# Design review: a nanobody against transcription elongation factor SPT4

The target is transcription elongation factor SPT4 from Enterocytozoonidae.

Target sequence: MERANKSRNRACLNCAIILPSEKFKKEGCPNCPYLNLNKGRNTEAATSNIFSGQIYLLNPSKSWIAKWQRNKDCAPGFYAITVDGDLPDEFILAVEKQGMEYINRTHSFSL

Starting nanobody, numbered sequentially along the chain: EVQLVESGGGLVQPGGSLRLSCAASGYTGTFFLMGWYRQAPGKGREFVAAILSIGITFYADSVKGRFTISRDNSKNTVYLQMNSLRAEDTAVYYCAAGDGENADFEYWGQGTQVTVSS

The predicted pose of the binder on its target:
């Protein structure tokens, strides 16, 4: 396993994509560029290392699971079913300015 | 040819319990996604519960805490334990399943009637 990526993986608190911390810090979140995770200490603030239920979404737009998890418009990749943590207010505001709703992912979604 | 066959429906009093089963035949391998939908008279088909082959479960708000979905991967069989039944649970219950990566519900059963009435 290259560089213990699994032990350094984090999940985005907004979209639940699972990536190595280094990738968030270098490139930001591929689904949430407006959060600017690649700047300052934003990766630590807006991602979590406590997550569960890793699944791979090949075609999120066609996936029932992605619909449930509100990931249909997201990039293909690995996603957590739950992500433990609260997105700080400044990031929630950025999500809402995109016309989207932030939903905390600490617990399983309801329809 | 894939076929899903539901069983276990029936008439029950409010507060009672039923256990639905759905057995799949004609499918090689393990369905990634299995679940239950229901349709009451005059209403659209609504989601009830789903379970992944890796054991992760999903529930509609209206049934959470009362219904439990489970599965036996070796038999491609899904179950729905329904407790504390209410009149509004009256519906035809449909088994559904999907295969492949990022599966959607592609296969459907014929349905089994559940009636909750005093």
């Amino acid at each position: 396993m290259e560089r213990a990526n699994k032990s350094r993986n984090r999940a985005c608190l907004n979209c639940a994509i699972i990536l190595p911390s280094e990738k968030f810090k270098k490139e930001g979140c591929p689904n949430c560029p407006y959060l600017n995770l690649n700047k300052g200490r934003n990766t630590e603030a807006a991602t979590s290392n406590i997550f569960s239920g890793q699944i791979y979404l090949l075609n999120p737009s066609k996936s029932w699971i992605a619909k449930w998890q509100r990931n249909k418009d997201c990039a293909p990749g690995f996603y957590a079913i739950t992500v433990d943590g609260d997105l700080p207010d400044e990031f929630i505001l950025a999500v809402e300015k995109q016309g989207m709703e932030y939903i905390n992912r600490t617990h399983s979604f309801s329809l | 040819e894939v076929q899903l066959v539901e069983s276990g429906g029936g008439l029950v009093q409010p507060g009672g319990s039923l256990r639905l089963s759905c057995a799949a035949s004609g499918y090689t391998g393990t369905f990634f996604l299995m679940g239950w939908y229901r349709q009451a008279p005059g209403k659209g088909r609504e989601f009830v519960a789903a379970i992944l082959s890796i054991g992760i479960t999903f529930y509609a708000d209206s049934v959470k805490g009362r219904f439990t979905i489970s599965r036996d991967n070796s038999k491609n069989t899904v179950y729905l334990q329904m407790n504390s039944l209410r009149a509004e649970d009256t519906a035809v219950y449909y088994c559904a399943a999907g295969d492949g990566e990022n599966a959607d519900f592609e296969y459907w059963g014929q349905g089994t009637q559940v009636t909750v009435s005093s």

Nobody has measured binding here; the structures and the effects of every edit are computed by a structure prediction model.

**Step 1.** The edits are I56S in CDR2 and N102D in CDR3. In the starting design, binder I56 packs against target G53 and I81, while binder N102 only grazes target N59, K62 and S63. The pair is predicted to be harmful, and the starting design remains the working design. The model settles on no dependable placement for the variant, so its new contacts can't be read. Serine is smaller and more polar than isoleucine, which may weaken the greasy contact with I81, but the two edits are not separated.

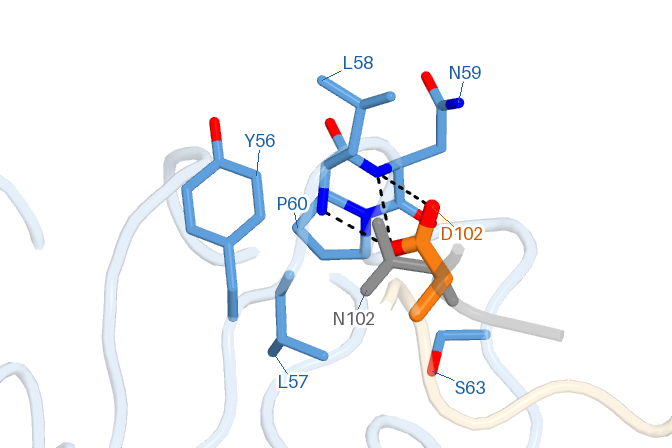
Close-up of N102D, with the old side chain gray, the new one orange and target residues including L58, N59 and S63 in blue. These views use one predicted model apiece and draw its polar contacts as dashes; a bond that most other predictions lack is treated as absent in the text.

**Step 2.** N102D returns, now with F31L in CDR1. Binder F31 has no lasting contact with the target, and N102 still makes only its slight touches on N59, K62 and S63. This pair, too, is expected to hurt, and the working design is unchanged. Again the variant has no reliable pose. With so little contact at either position beforehand, the contacts do not explain the result.

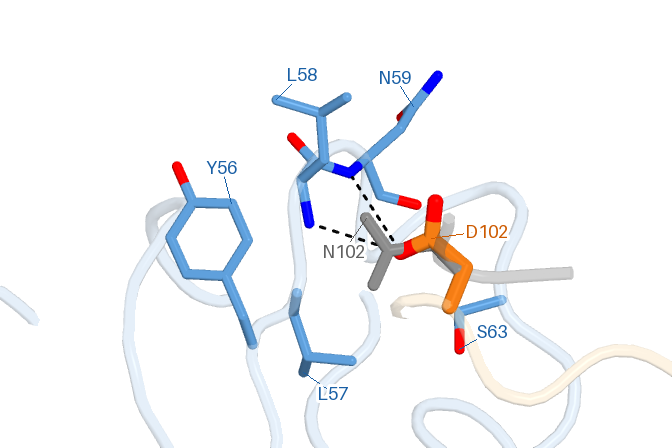
Close-up of N102D beside target residues Y56, L57, L58, N59 and S63.

**Step 3.** The edits are F32V in CDR1 and A103S in CDR3. Binder F32 lays its ring against target I65; binder A103 lightly meets target S63 and W64. The prediction is strongly harmful, so the working design stays as it was. No trustworthy contacts are available for the variant. A likely contributor is that valine is much smaller than phenylalanine and covers less of I65, though A103S may share the blame.

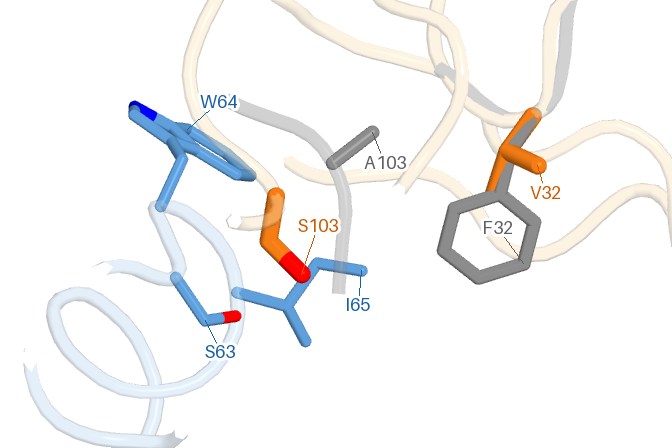
Close-up of F32V and A103S, laid onto the earlier design's pose, with target S63, W64 and I65.

**Step 4.** F32 is edited again, this time to glutamate (F32E), together with E101G in CDR3. F32 packs against target I65 as before, and binder E101 has a marginal contact with target L58. The pair is expected to hurt badly and is not carried forward. The model cannot place the variant with confidence. Putting a negative charge where an aromatic ring met oily I65 is a plausible cause, but E101G changes at the same time.

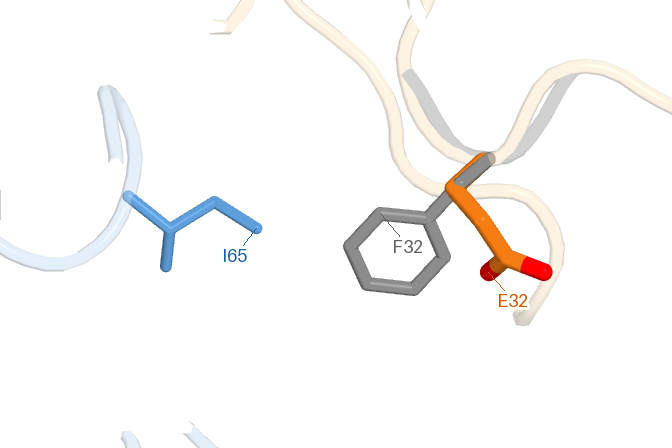
Close-up of F32E, laid onto the earlier design's pose, with target I65.

**Step 5.** Both edits fall in CDR3: E101P and A103S. Binder E101 just reaches target L58, and A103 lightly meets S63 and W64. Together they are predicted to be very helpful, and this variant becomes the working design. The backbone of P101 now hydrogen-bonds to target S63, and the backbone of S103 pairs with that of W64. Elsewhere, F58 reaches I65, D61 gains a backbone pairing with L111, and the N102 side chain bonds to the backbone of N59. In exchange, F32 and L52 let go of I65, and I56 of G53. Proline stiffens a backbone, which may help hold the loop along the target; the credit belongs to the pair.

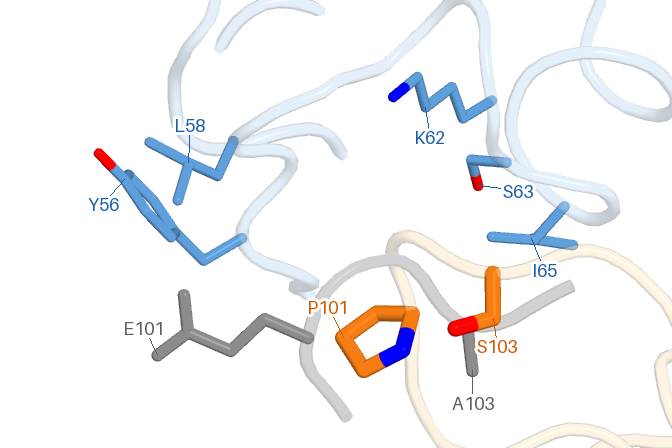
Close-up of E101P and A103S beside target Y56, L58, K62, S63 and I65.

**Step 6.** The edits are N102H and D104Y, both in CDR3. In the working design, binder N102 packs on target L57 and L58 and its side chain bonds to the backbone of L58 and N59. Binder D104 pairs backbone to backbone with K62, packs on W64 and forms a salt bridge with K67. The change is predicted to be severely harmful, and the working design stands. The new side chains have no dependable position. Tyrosine cannot replace aspartate's negative charge opposite K67, a likely part of the loss.

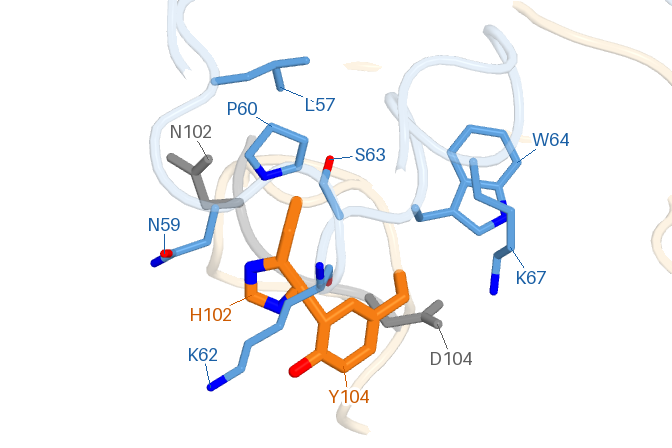
Close-up of N102H and D104Y, laid onto the earlier design's pose, with target residues including N59, K62, W64 and K67.

**Step 7.** D104E and F105Y change neighboring CDR3 residues. Binder D104 has the K62, W64 and K67 contacts just described, and binder F105 packs on target W64. The model expects this pair to hurt a great deal, so neither edit is kept. It offers no firm pose to compare. Glutamate keeps the charge but is longer, and tyrosine keeps the ring but adds a polar hydroxyl; either change could upset a close fit, and the data do not say which matters.

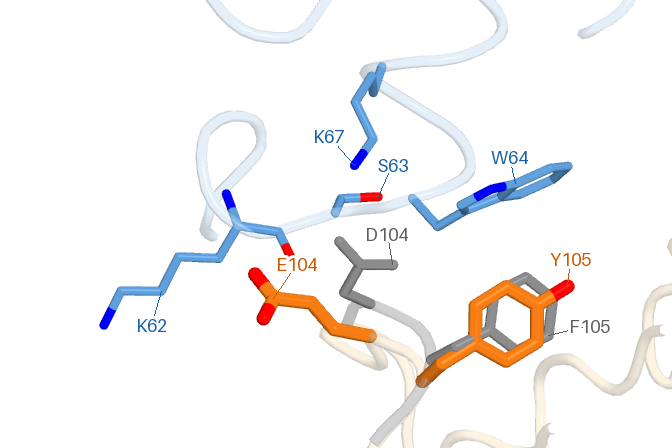
Close-up of D104E and F105Y, laid onto the earlier design's pose, with target K62, S63, W64 and K67.

**Step 8.** The edits are F58I and Y59R, side by side in CDR2. Binder F58 packs on target W64, I65, W68 and I81; binder Y59 has only light contact with W68, S110 and L111. They are predicted to be harmful, and the working design is retained. I58 keeps W64 and W68 but loses I65 and I81, while R59 still makes only light contact. I56 picks up F109 and T57 bonds to the backbone of S110, but F47 loses L111 and D61 loses its bonds to S110 and L111. Isoleucine's smaller, non-aromatic side chain probably covers less of this surface.

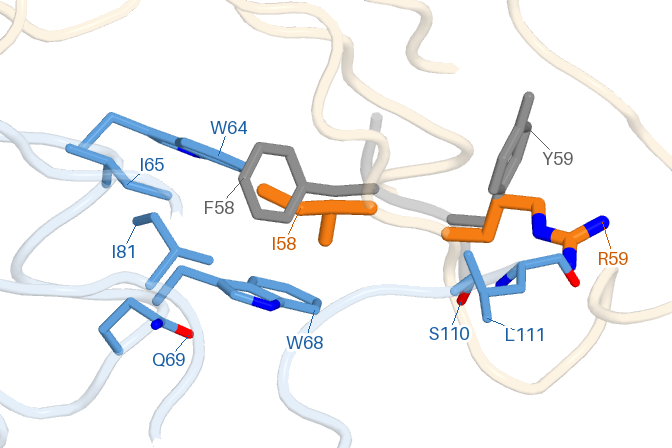
Close-up of F58I and Y59R beside target residues including W64, I65, W68 and I81.

**Step 9.** L33F in CDR1 is combined with P101M in CDR3. Binder L33 packs on target W64, and the backbone of P101 bonds to target S63. The combination is predicted to be strongly harmful and is dropped. The variant's contacts remain unresolved. Methionine is far more flexible than proline, which may loosen the loop, but the bulkier ring at position 33 could equally be at fault.

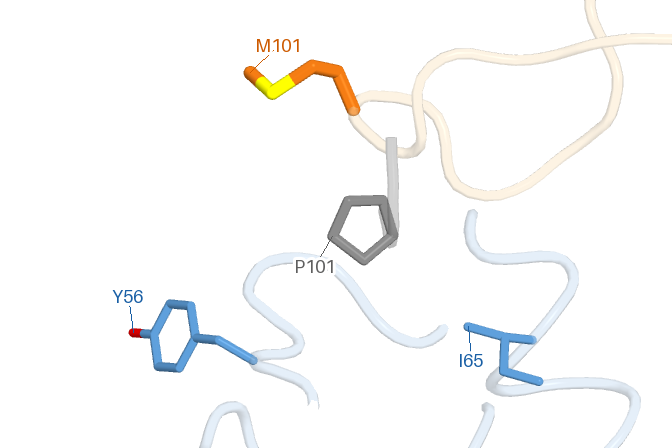
Close-up of P101M, laid onto the earlier design's pose, with target Y56 and I65.

**Step 10.** N102R and D104M return to the CDR3 pair from step 6. N102 still packs on target L57 and L58 and bonds to the backbone of L58 and N59; D104 still pairs with K62, packs on W64 and bridges to K67. The expected effect is a large loss, leaving the working design in place. No reliable new contacts emerge. Methionine is uncharged, so the attraction to K67 would disappear; how much the long, positive arginine adds to the damage is unknown.

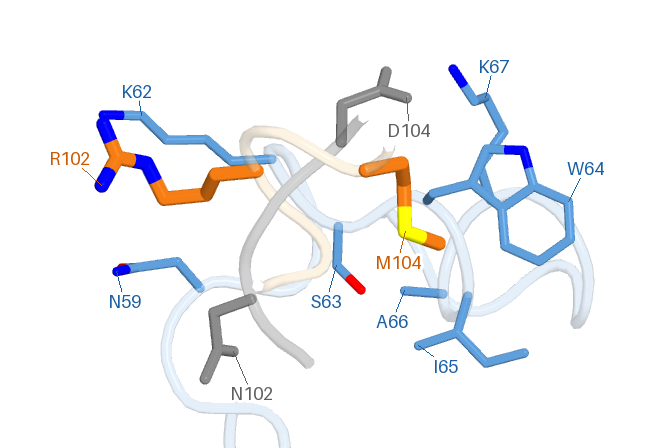
Close-up of N102R and D104M, laid onto the earlier design's pose, with target residues including N59, K62, W64 and K67.

**Step 11.** The edits are F32L in CDR1 and D104S in CDR3. In this working design binder F32 has no lasting target contact, whereas D104 keeps its links to target K62, W64 and K67. This is predicted to be very harmful, and the working design does not change. The model gives no firm placement for either new residue. Serine is polar but uncharged, so losing the salt bridge to K67 is a reasonable suspect, without proof that F32L is innocent.

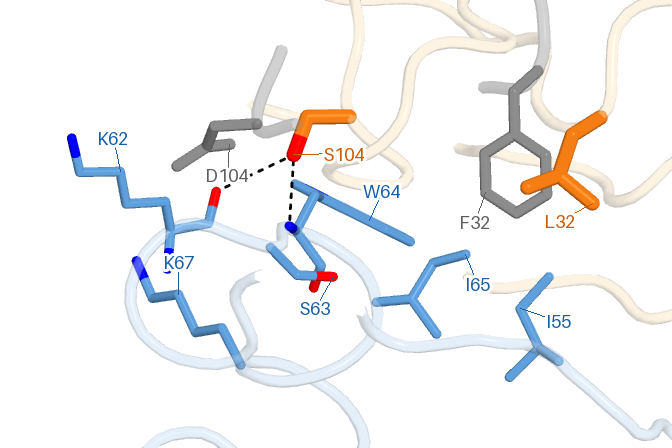
Close-up of F32L and D104S beside target residues including I55, K62, W64, I65 and K67.

**Step 12.** G98A and N102D are both in CDR3. Binder G98 has no steady contact with the target, while N102 packs on target L57 and L58 and bonds to the backbone of L58 and N59. The pair is predicted to be helpful and becomes the working design. D102 keeps those contacts and adds packing on N59; A98 still touches nothing steadily, and D61 loses its backbone pairing with L111. Aspartate is close to asparagine in size, which may be why it fits the same place. Which edit brings the gain is not resolved.

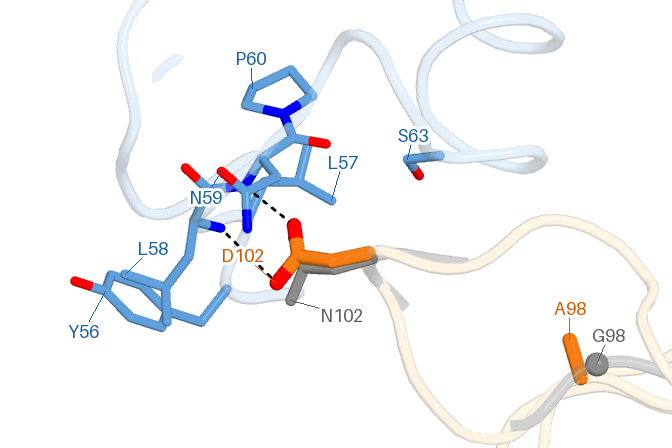
Close-up of G98A and N102D beside target residues including L57, L58, N59 and S63.

**Step 13.** P101E and S103A revisit the two positions changed in step 5. The backbone of P101 bonds to target S63, and that of S103 pairs with the backbone of W64. These edits are expected to hurt, so P101 and S103 stay. Yet both backbone bonds survive, so the listed contacts do not explain the drop. Losing proline's stiffness is one possible reason.

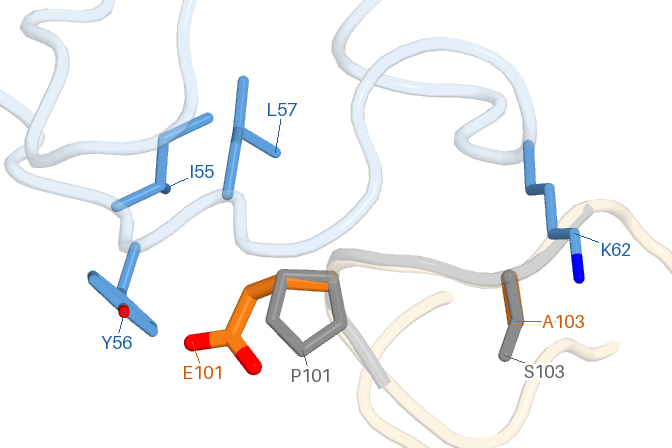
Close-up of P101E and S103A beside target I55, Y56, L57 and K62.

**Step 14.** F32L is tried again, now with A50T in CDR2. Binder F32 packs on target I55 in this working design, and the small A50 sits against target W64. The prediction is strongly harmful, and the working design is kept. The variant's pose is too uncertain to read. Leucine lacks the flat ring of phenylalanine, and threonine is bulkier than alanine; either could disturb the packing.

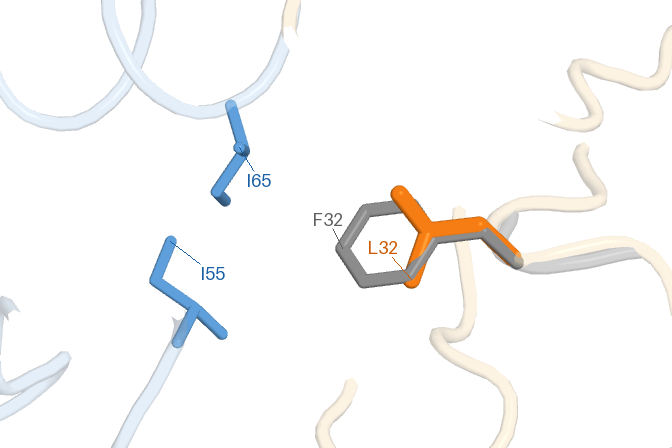
Close-up of F32L, laid onto the earlier design's pose, with target I55 and I65.

**Step 15.** The edits are Y59H in CDR2 and P101D in CDR3. Binder Y59 makes light contact with target W68 and S110, and the P101 backbone bonds to S63. Despite what follows, the pair is predicted to be very harmful and goes no further. The D101 side chain bonds to S63 and to the backbone of W64 and I65, and packs on S63 and I65; L52 also gains I65. H59 still makes only light contact. Meanwhile Y37 loses its bond to W64, F58 loses I65 and D102 loses L57. The new polar bonds seem not to repay what neighboring residues give up.

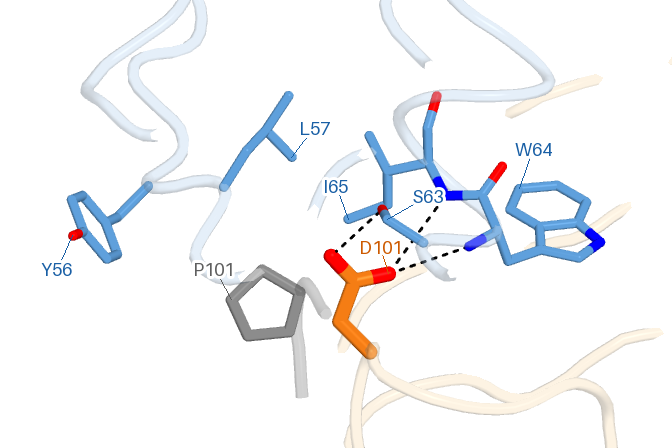
Close-up of P101D beside target Y56, L57, S63, W64 and I65.

**Step 16.** F58W in CDR2 and F105W in CDR3 both enlarge an aromatic ring. Binder F58 packs on target W64, I65, W68 and I81; binder F105 packs on W64. The two together are predicted to be highly harmful, and the working design holds. W58 keeps all four contacts and adds a hydrogen bond to Q69, W105 stays on W64, and L52 gains I65; only D104's packing on W64 is lost. The contacts therefore do not account for the size of the drop, though crowding from two larger rings is possible.

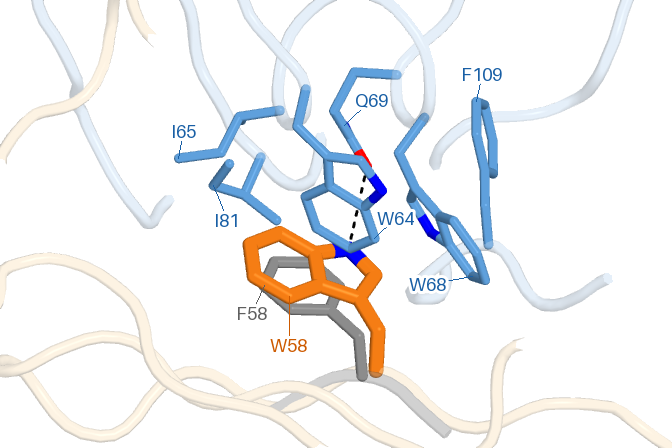
Close-up of F58W beside target residues including W64, I65, W68, Q69 and I81.

**Step 17.** A50Y in CDR2 joins D104S in CDR3. Binder A50 packs closely on target W64, and D104 has its K62, W64 and K67 contacts. The model predicts a large harmful effect, and the working design is untouched. It cannot place the new residues dependably. Tyrosine is far larger than alanine and may not fit against W64, while serine again removes the charge facing K67; the two causes cannot be separated.

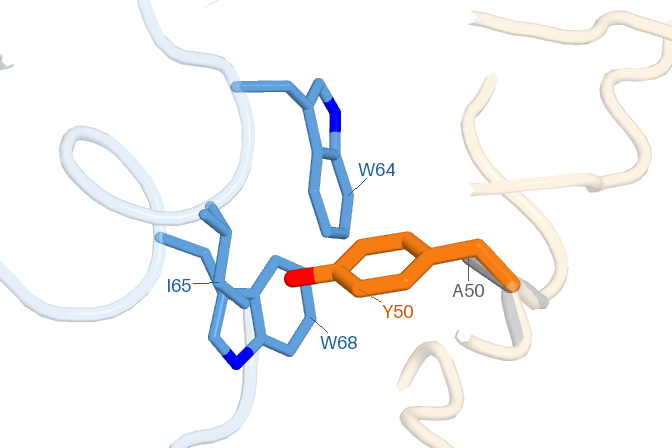
Close-up of A50Y, laid onto the earlier design's pose, with target W64, I65 and W68.

**Step 18.** I56S, seen in step 1, comes with F105W, seen in step 16. Binder I56 now packs only on target I81, and F105 packs on W64. This pairing is predicted to be helpful and becomes the working design. S56 still meets I81 and W105 still meets W64. L52 gains I65 and I54 gains G53, while Y37 loses its bond to W64, and F58 and D104 lose their packing there. Tryptophan's larger aromatic surface may suit W64, but the share due to each edit is unknown.

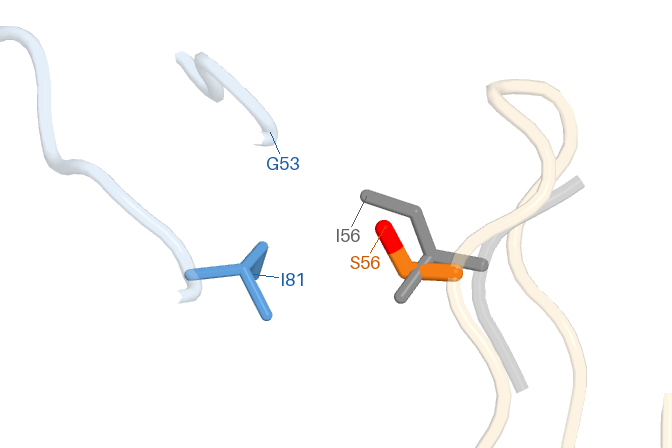
Close-up of I56S beside target G53 and I81.

The last working design is also the best overall, and is predicted to be far better than the start. It carries I56S, G98A, E101P, N102D, A103S and F105W.

Final sequence: EVQLVESGGGLVQPGGSLRLSCAASGYTGTFFLMGWYRQAPGKGREFVAAILSIGSTFYADSVKGRFTISRDNSKNTVYLQMNSLRAEDTAVYYCAAADGPDSDWEYWGQGTQVTVSS

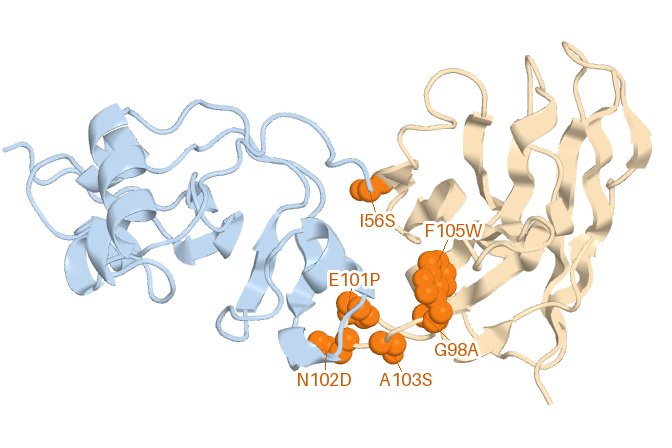
The whole final complex, with the target pale blue, the binder pale orange and the side chains that differ from the start shown as orange spheres.

**What this target wants from a binder**

The predictions favor an oily, well-fitted surface around target W64, I65, W68 and I81, bordered by a CDR3 loop that bonds along L58 to W64. Because every step changes two residues, these lessons are leanings rather than isolated effects.

Around W64, they favor leucine at 33 and a small residue at 50: the larger threonine and tyrosine both appear in losing pairs. Phenylalanine looks best at 58, where isoleucine and tryptophan each sit in losing pairs. Position 105 wants an aromatic ring; tryptophan loses alongside F58W but gains alongside I56S, so it is workable in the right company. Phenylalanine is also the safer choice at 32, since valine, glutamate and leucine all accompany large losses. Serine at 56 depends on context, failing in step 1 and succeeding in step 18.

In CDR3, proline at 101 and serine at 103 arrive together with the largest gain. Replacing the proline with methionine, glutamate or aspartate always coincides with a loss, even when the bond to S63 remains. Aspartate at 102 fits once that loop is in place, bonding to the backbone of L58 and N59, although it fails in both pairs tried before then. Aspartate at 104 deserves the most caution: glutamate, tyrosine, methionine and serine all come with large losses. It pairs with K62 and, in earlier working designs, bridges to K67.

At the edge, D61 and K64 bond to S110 and were never edited, so keeping them is prudent rather than proven. What to avoid, on these predictions, is bulk at 50, a charge at 32, loss of the acid at 104, and judging a variant by its number of new bonds alone.